# Recognition of the pyocin activator PrtN by a minibinder

The target was the pyocin activator protein PrtN from Alteromonadales.

Target sequence: MSNRIKNQVSTTLQSLKEEFNETLFVRLDRISERYLGMKTATAKRRAGECALPFPVSRLNDSQKSPYVVQLTVLADYIDNRFRADYDEWKKAQYAN

Starting binder sequence: SEERRRRFEEALEEFAGDPYEYGPAFMILLRSDPNDPEVVREKRELFRVAERNERRQARAAALA

Structure prediction before any mutation:
Amino acid sequence: MSNRIKNQVSTTLQSLKEEFNETLFVRLDRISERYLGMKTATAKRRAGECALPFPVSRLNDSQKSPYVVQLTVLADYIDNRFRADYDEWKKAQYAN
Amino acid sequence: SEERRRRFEEALEEFAGDPYEYGPAFMILLRSDPNDPEVVREKRELFRVAERNERRQARAAALA
């Protein structure tokens, strides 16, 4: 049971590592449209307002420094989104 | 695209065989146009596989 849960996170993280060449962090502007469904400008604004569904950072204090997301954090978000979307789809099938 | 569809179908087969391998198929859909009728159909397929997997796991747990 626990190994299966770790494999789920590991499988999503493995796919992200393949996409982003084994990096520890990925730029927010590379994942905002792909995985958040929002334009890069919107994601950047929300990052500054602390209004994204996961923590982001700048690697230095410059306002020109891009926002980045830890790959493990992004993997957890994707897994949580799958569960949430499936639960909502399932409710829609049976609620009516 | 044809390559995107082929990759999704392969990933969906892996998920159908292993209830913990949903990630690759789901990530393809997240990267796709959510308004594309093909993507809408594929998302429905993904969740039907998820439901089938969940029923199988529930039956296995009930027999334990």
């Amino acid at each position: 049971m626990s190994n299966r849960i770790k494999n789920q996170v590991s499988t999503t993280l493995q796919s992200l590592k393949e996409e982003f060449n084994e990096t520890l962090f990925v730029r927010l502007d590379r994942i905002s449209e792909r995985y958040l469904g929002m334009k890069t400008a919107t994601a950047k604004r929300r990052a500054g307002e602390c209004a994204l569904p996961f923590p982001v950072s700048r690697l230095n204090d410059s306002q020109k420094s891009p926002y980045v997301v830890q790959l493990t954090v992004l993997a957890d978000y994707i897994d949580n989104r799958f569960r949430a979307d499936y639960d909502e789809w399932k409710k829609a099938q049976y609620a009516n | 695209s044809e390559e995107r569809r082929r990759r999704f179908e392969e990933a969906l087969e892996e998920f159908a065989g292993d209830p913990y391998e949903y990630g690759p198929a789901f990530m393809i859909l997240l990267r796709s146009d959510p308004n594309d009728p093909e993507v809408v159909r594929e998302k429905r397929e993904l969740f039907r596989v998820a439901e089938r997997n969940e029923r199988r796991q529930a039956r296995a747990a009930a027999l334990a």

All structures and changes in binding described here were computed predictions, and none was checked by experiment.

## The binder's loop and flanking helices

The first trial combined Y20F, E21N and R31D, and the variant ranked higher than the start, becoming the working design. In the binder's second helix, R31 had paired with target E19 and hydrogen-bonded to Y35, but it also lay against the target's positively charged R34. Aspartate gave up the E19 and Y35 contacts and formed a salt bridge with R34, plausibly turning repulsion into attraction. In the loop, F20 gained contact with target S2 and a backbone hydrogen bond to T11, while N21 stayed against T11. No single replacement could be credited.

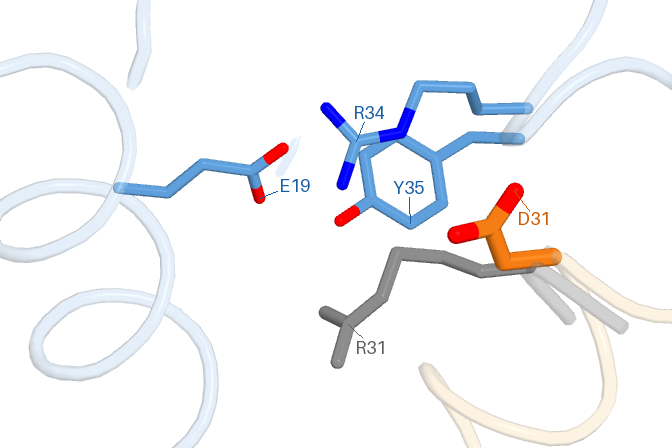
R31D beside target E19, R34 and Y35, with the old side chain in gray, the new one in orange and target residues in blue. Here and below, any dashes link polar atoms that lie close in one sampled model; the text goes by what most predictions agree on, which may be fewer bonds.

With M27R and V39A, the binder ranked far lower than the working design. M27, in the second helix, had nestled among target T12, S15, L16, Y35 and I78, whereas V39 in the third helix had no lasting contact. The variant could not be placed reliably, but burying a charge in that largely nonpolar pocket was a likely cost.

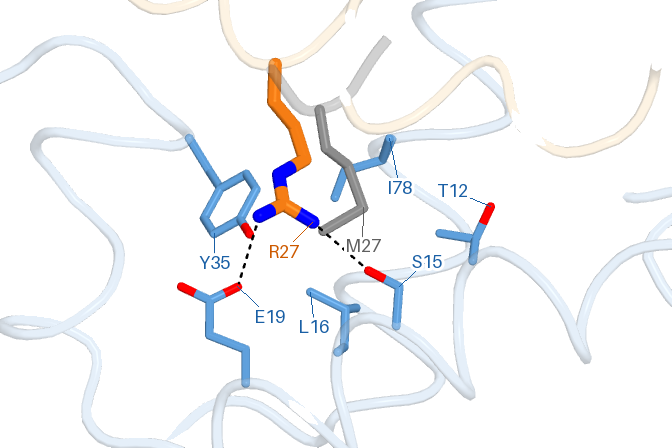
M27R among target T12, S15, L16, E19, Y35 and I78.

A trial of D31E, K43L and L46P also ranked far lower, leaving the binding geometry uncertain. Glutamate kept the charge that had paired with target R34. In the third helix, however, leucine could not reproduce the salt bridge from K43 to target D85, and proline risked breaking the helix where L46 had rested on target F82.

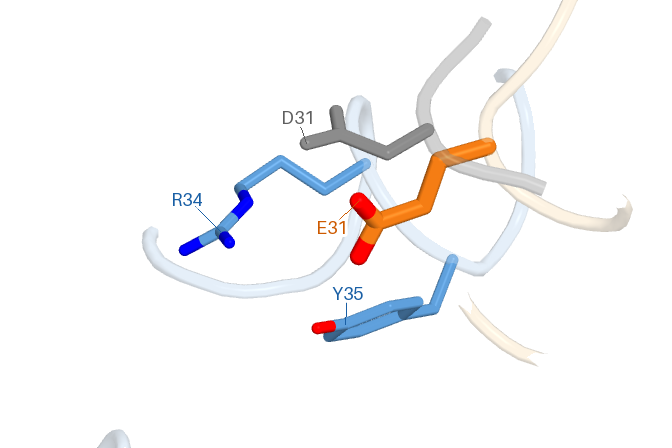
D31E near target R34 and Y35, with the variant superimposed on the earlier design's pose.

Pairing F20L with E54L gave a much lower ranking. The loop residue lost its backbone hydrogen bond to target T11 and touched Q8 instead of S2. In the third helix, L54 still lay against target Y86 but lacked the glutamate's hydrogen bond to that ring's residue and its salt bridge to K90. Nonpolar contact may have been a poor substitute for these polar interactions.

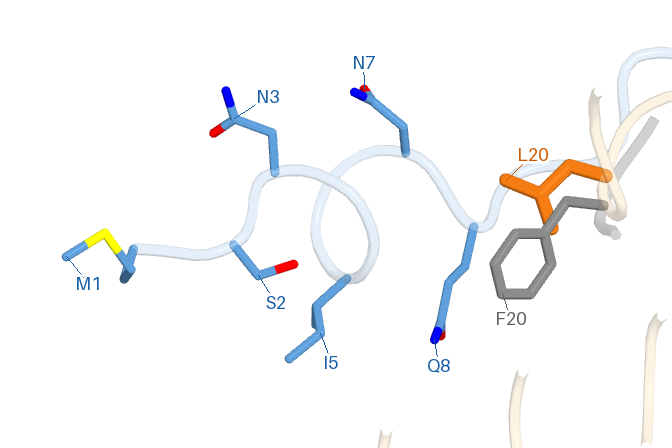
F20L with target M1, S2, N3, I5, N7 and Q8.

The combination of F20Y, R48E, N53H and R56E ranked higher and was carried forward. The restored loop tyrosine kept the backbone hydrogen bond to target T11 but left S2. In the third helix, E48 lay against target W89 as arginine had, positions 53 and 56 made no steady contact, and the unchanged E51 gained packing against target Y86. These small shifts did not clearly explain the result, though the binder's more negative charge may have contributed.

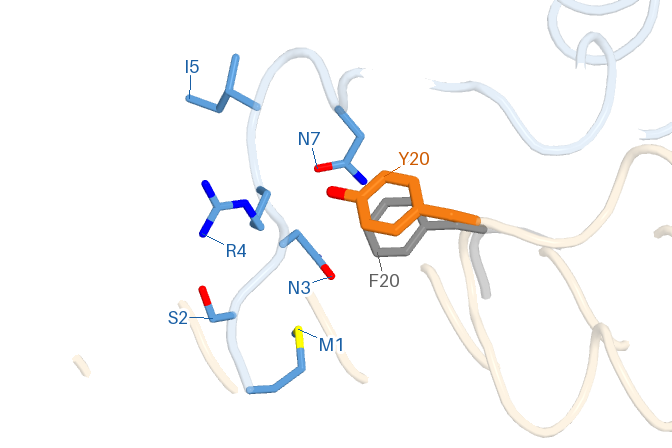
F20Y with target M1, S2, N3, R4, I5 and N7.

## Around target D79 and F82

Together, Y20R, Y22F, R44K and A60L ranked lower than the new working design. In the loop, F22 still lay against target D79 and F82 and also reached S10, but without a hydroxyl it lost the hydrogen bond to D79. R20 retained a backbone link to target T11. In the third helix, position 44 still only grazed target W89, and position 60 stayed out of contact. The contacts singled out no clear cause.

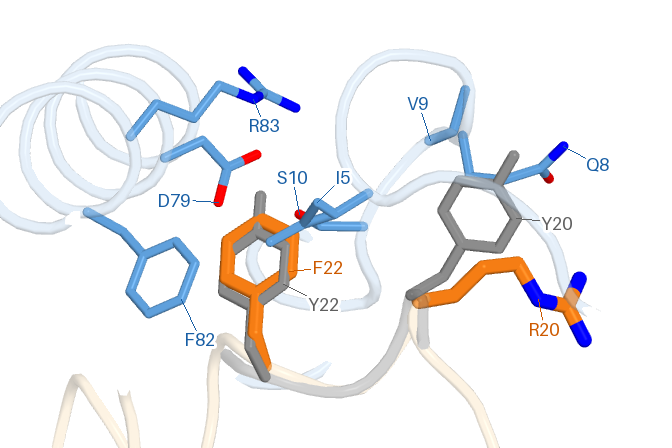
Y22F and Y20R with target I5, Q8, V9, S10, D79, F82 and R83.

Two proline replacements, Y22P and A25P, ranked higher and entered the working design. P22 preserved the packing against target D79 and F82 without the tyrosine's hydrogen bond, so that bond appeared dispensable. P25, early in the second helix, made no steady target contact. Around them, binder P19 reached target Y86, Y20 exchanged its bond to target T11 for contact with R83, and N21 hydrogen-bonded to the T11 backbone, although M27 lost touch with target I78. Proline restricts backbone motion, and one or both may have steadied a loop shape suited to this surface.

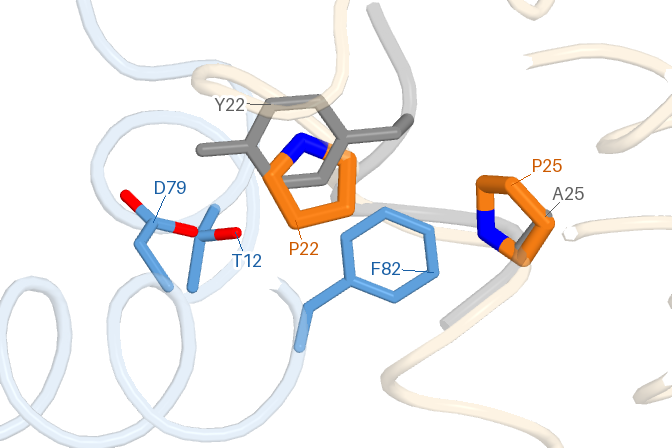
Y22P and A25P with target T12, D79 and F82.

The variant carrying P22W, F47Y, E48I and A50W ranked far lower and had no dependable bound structure. P22 had fitted against target D79 and F82, while in the third helix F47 had met target F82, D85, Y86 and W89, E48 had touched W89, and A50 had faced Y86. Enlarging several closely fitted side chains at once may have crowded this aromatic surface.

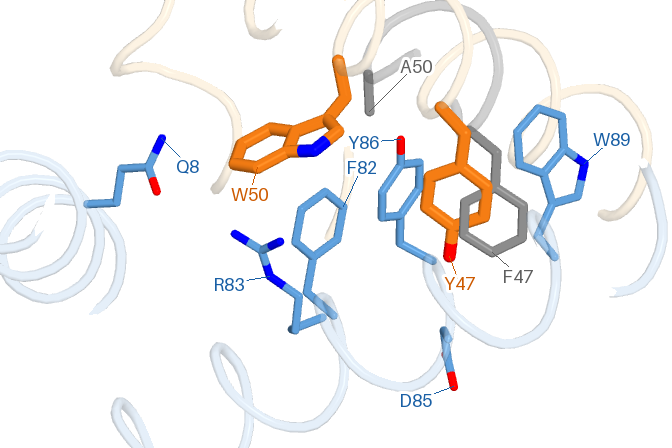
F47Y and A50W with target Q8, F82, R83, D85, Y86 and W89.

## The nonpolar core and its polar borders

L30M, L46A and E51D gave a design that ranked lower. In the second helix, M30 kept the leucine's contacts with target Y35 and I78 and added R81. In the third, D51 preserved the glutamate's interactions, including the hydrogen bond to target Y94, but A46 scarcely reached target F82. Losing the leucine's cover of that ring was a plausible cost, even though binder F15 and A50 gained contact with it.

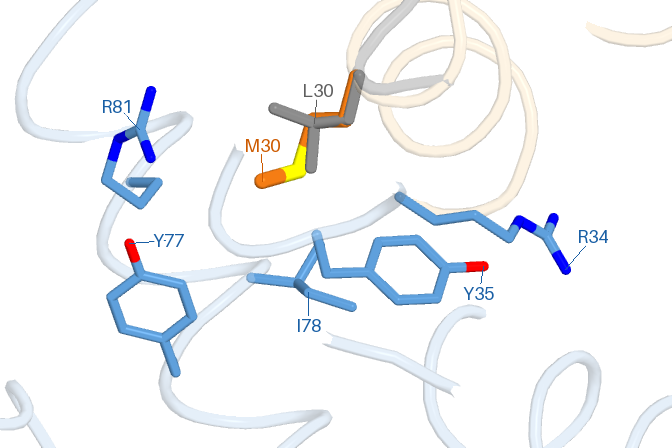
L30M with target R34, Y35, Y77, I78 and R81.

The ranking was far lower with L30P, D31A, F47Y and E48D, and no reliable complex emerged. Proline may have distorted the second helix where L30 had met target Y35 and I78, and alanine removed the charge that had paired with target R34. The other replacements added a hydroxyl near the target's aromatic residues and shortened the side chain beside its W89.

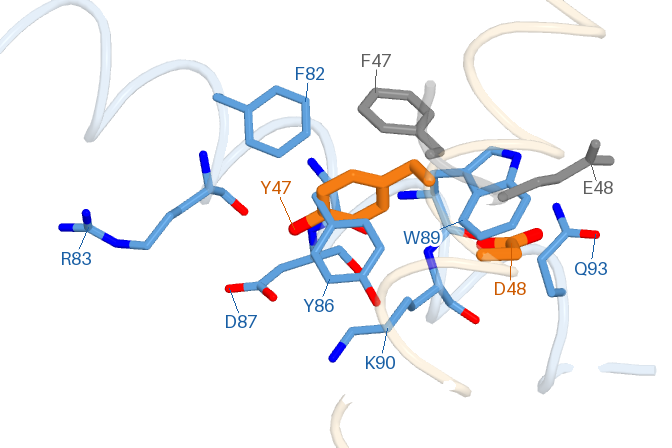
F47Y and E48D overlaid on the earlier design's pose, with target F82, R83, Y86, D87, W89, K90 and Q93.

Introducing N21R, L30K, E48K and E54R likewise left the binder ranked far lower, with its placement unresolved. N21 had hydrogen-bonded to target V9 and T11, L30 had occupied a nonpolar patch, and E48 had flanked target W89. All now carried positive charge, as did position 54, where arginine would be expected to repel the former partner, target K90.

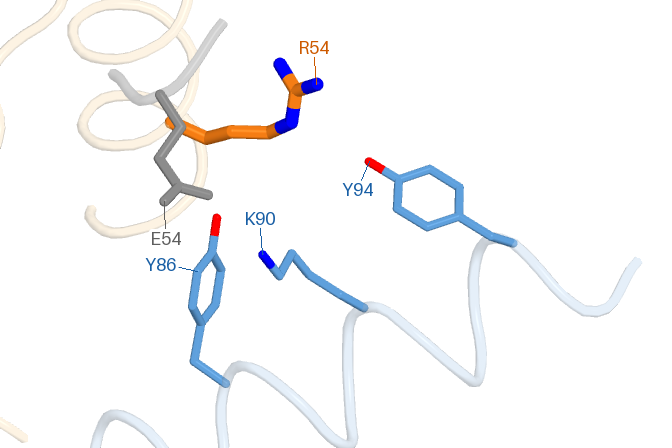
E54R overlaid on the earlier design's pose, with target Y86, K90 and Y94.

The trial of F26D, K43E and F47W ranked much lower and yielded no trustworthy arrangement. F26, in the second helix, had spread across target I78, R81 and F82, a surface that a small, charged aspartate would probably cover poorly. K43E reversed the charge facing target D85, and F47W demanded more room in the aromatic cluster.

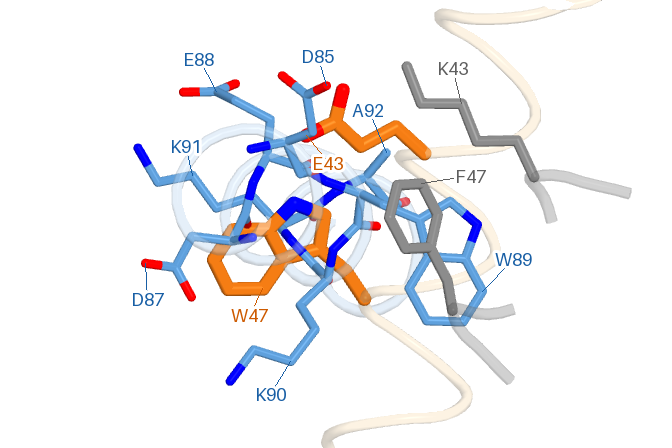
F47W and K43E overlaid on the earlier design's pose, with target D85, D87, E88, W89, K90, K91 and A92.

A variant with D18L, Y20E, P22R and K43H ranked far lower as well. Its binding mode was uncertain, so only the earlier contacts offered clues. D18 had made no steady contact, but the loop lost both the ring that had lain against target R83 and the proline beside target D79 and F82. Histidine, mostly uncharged at neutral pH, was probably a poorer partner than lysine for target D85.

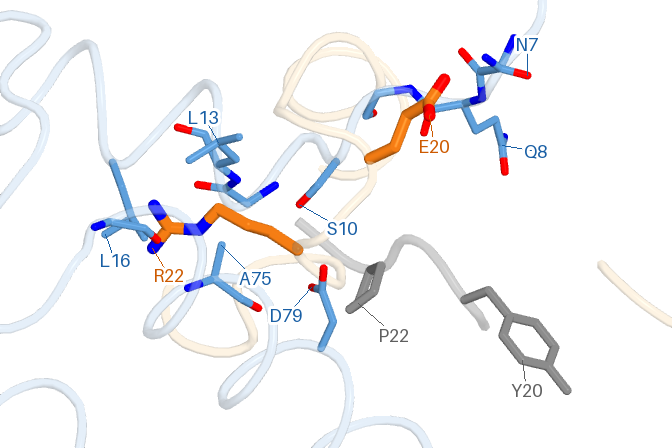
P22R and Y20E overlaid on the earlier design's pose, with target N7, Q8, V9, S10, T12, L13, L16, L71, A75 and D79.

N21Q, K43Q and E51K together ranked far lower, again without a credible complex. Glutamine's extra length may have misplaced the amide that had bonded to target V9 and T11. The third helix also lost the positive charge facing target D85 and the carboxylate that had accepted a hydrogen bond from target Y94.

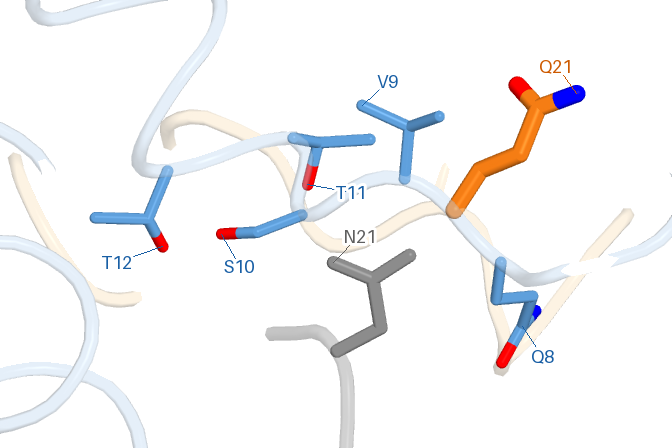
N21Q overlaid on the earlier design's pose, with target Q8, V9, S10, T11 and T12.

## The target's aromatic face

When Y20L, F26W, L30I and F47A were combined, the binder ranked far lower and could not be positioned with confidence. All the new side chains were nonpolar, which suggested that shape mattered too. Alanine removed the ring that had spanned target F82, D85, Y86 and W89, and leucine removed the one beside target R83. Bulkier tryptophan and beta-branched isoleucine reshaped the surface that had faced target I78.

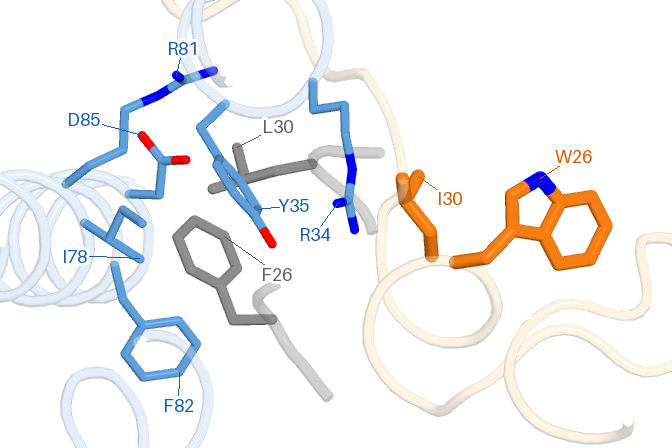
F26W and L30I overlaid on the earlier design's pose, with target R34, Y35, I78, R81, F82 and D85.

The adjacent replacements A50R and E51A ranked far lower. R50 touched target F82 as well as Y86, while A51 lay against Y86 and W89 but lost the hydrogen bond to target Y94. In the binder's loop, P19 and Y20 parted from target Y86 and R83, and N21 lost its bond to the T11 backbone. The long arginine may have displaced the loop, although its effect could not be separated from that of E51A.

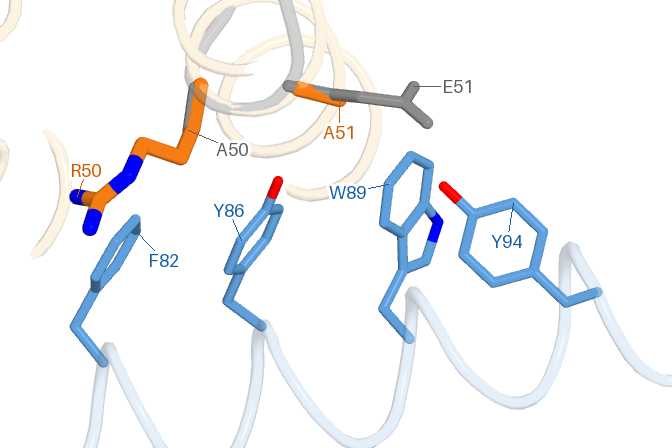
E51A and A50R with target F82, Y86, W89 and Y94.

F26Q with E51R also ranked far lower than the working design. Q26 retained contact with target F82 but lost I78 and R81, and R51 lay along target Y86 and W89 without bonding to Y94. Nearby, binder G23 and M27 lost contacts with target T12, and P22 left target D79. Thinner core packing and the missing hydrogen bond could both have contributed.

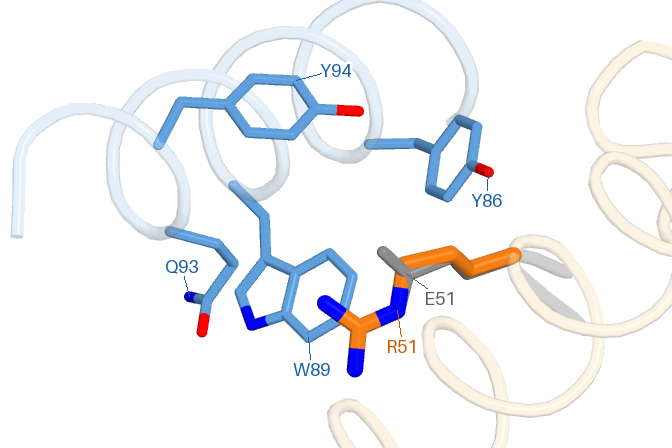
E51R with target Y86, W89, Q93 and Y94.

## The interface as a whole

The best design was the one reached with Y22P and A25P, and it ranked far higher than the start. It carried E21N, Y22P, A25P, R31D, R48E, N53H and R56E, and its interface was predicted with confidence.

Final binder sequence: SEERRRRFEEALEEFAGDPYNPGPPFMILLDSDPNDPEVVREKRELFEVAERHEREQARAAALA

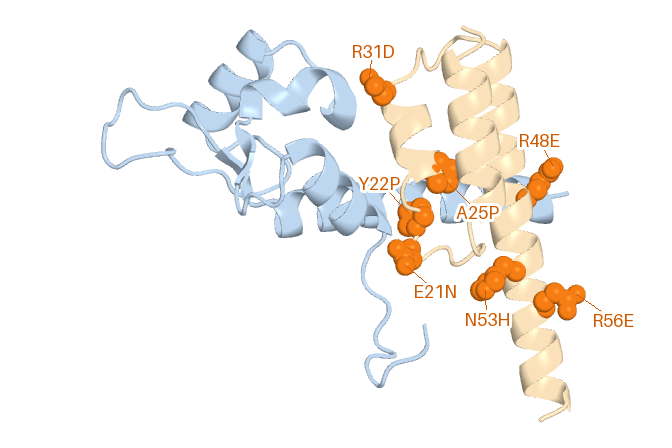
The whole final complex, with the target in pale blue, the binder in pale orange and side chains that differ from the start as orange spheres.

Because replacements always came in groups, preferences at individual positions remained inferences. The predictions favored a closely fitted nonpolar core: binder F26, M27 and L30 over the target surface around L16, Y35 and I78, and binder L46, F47 and a small A50 against the ridge of target F82, Y86 and W89. In and beside the loop, they favored an aromatic residue at 20, asparagine at 21 to bond with the target backbone, and prolines at 22 and 25.

Around that core, they favored complementary polar groups: aspartate at 31 for target R34, lysine at 43 for target D85, and glutamates at 51 and 54 for target Y94 and K90, respectively. The changes to avoid, on these predictions, were charged or polar residues in the core, large changes in the size of fitted side chains, prolines at helical positions 30 and 46, and removal or reversal of the paired charges at the rim.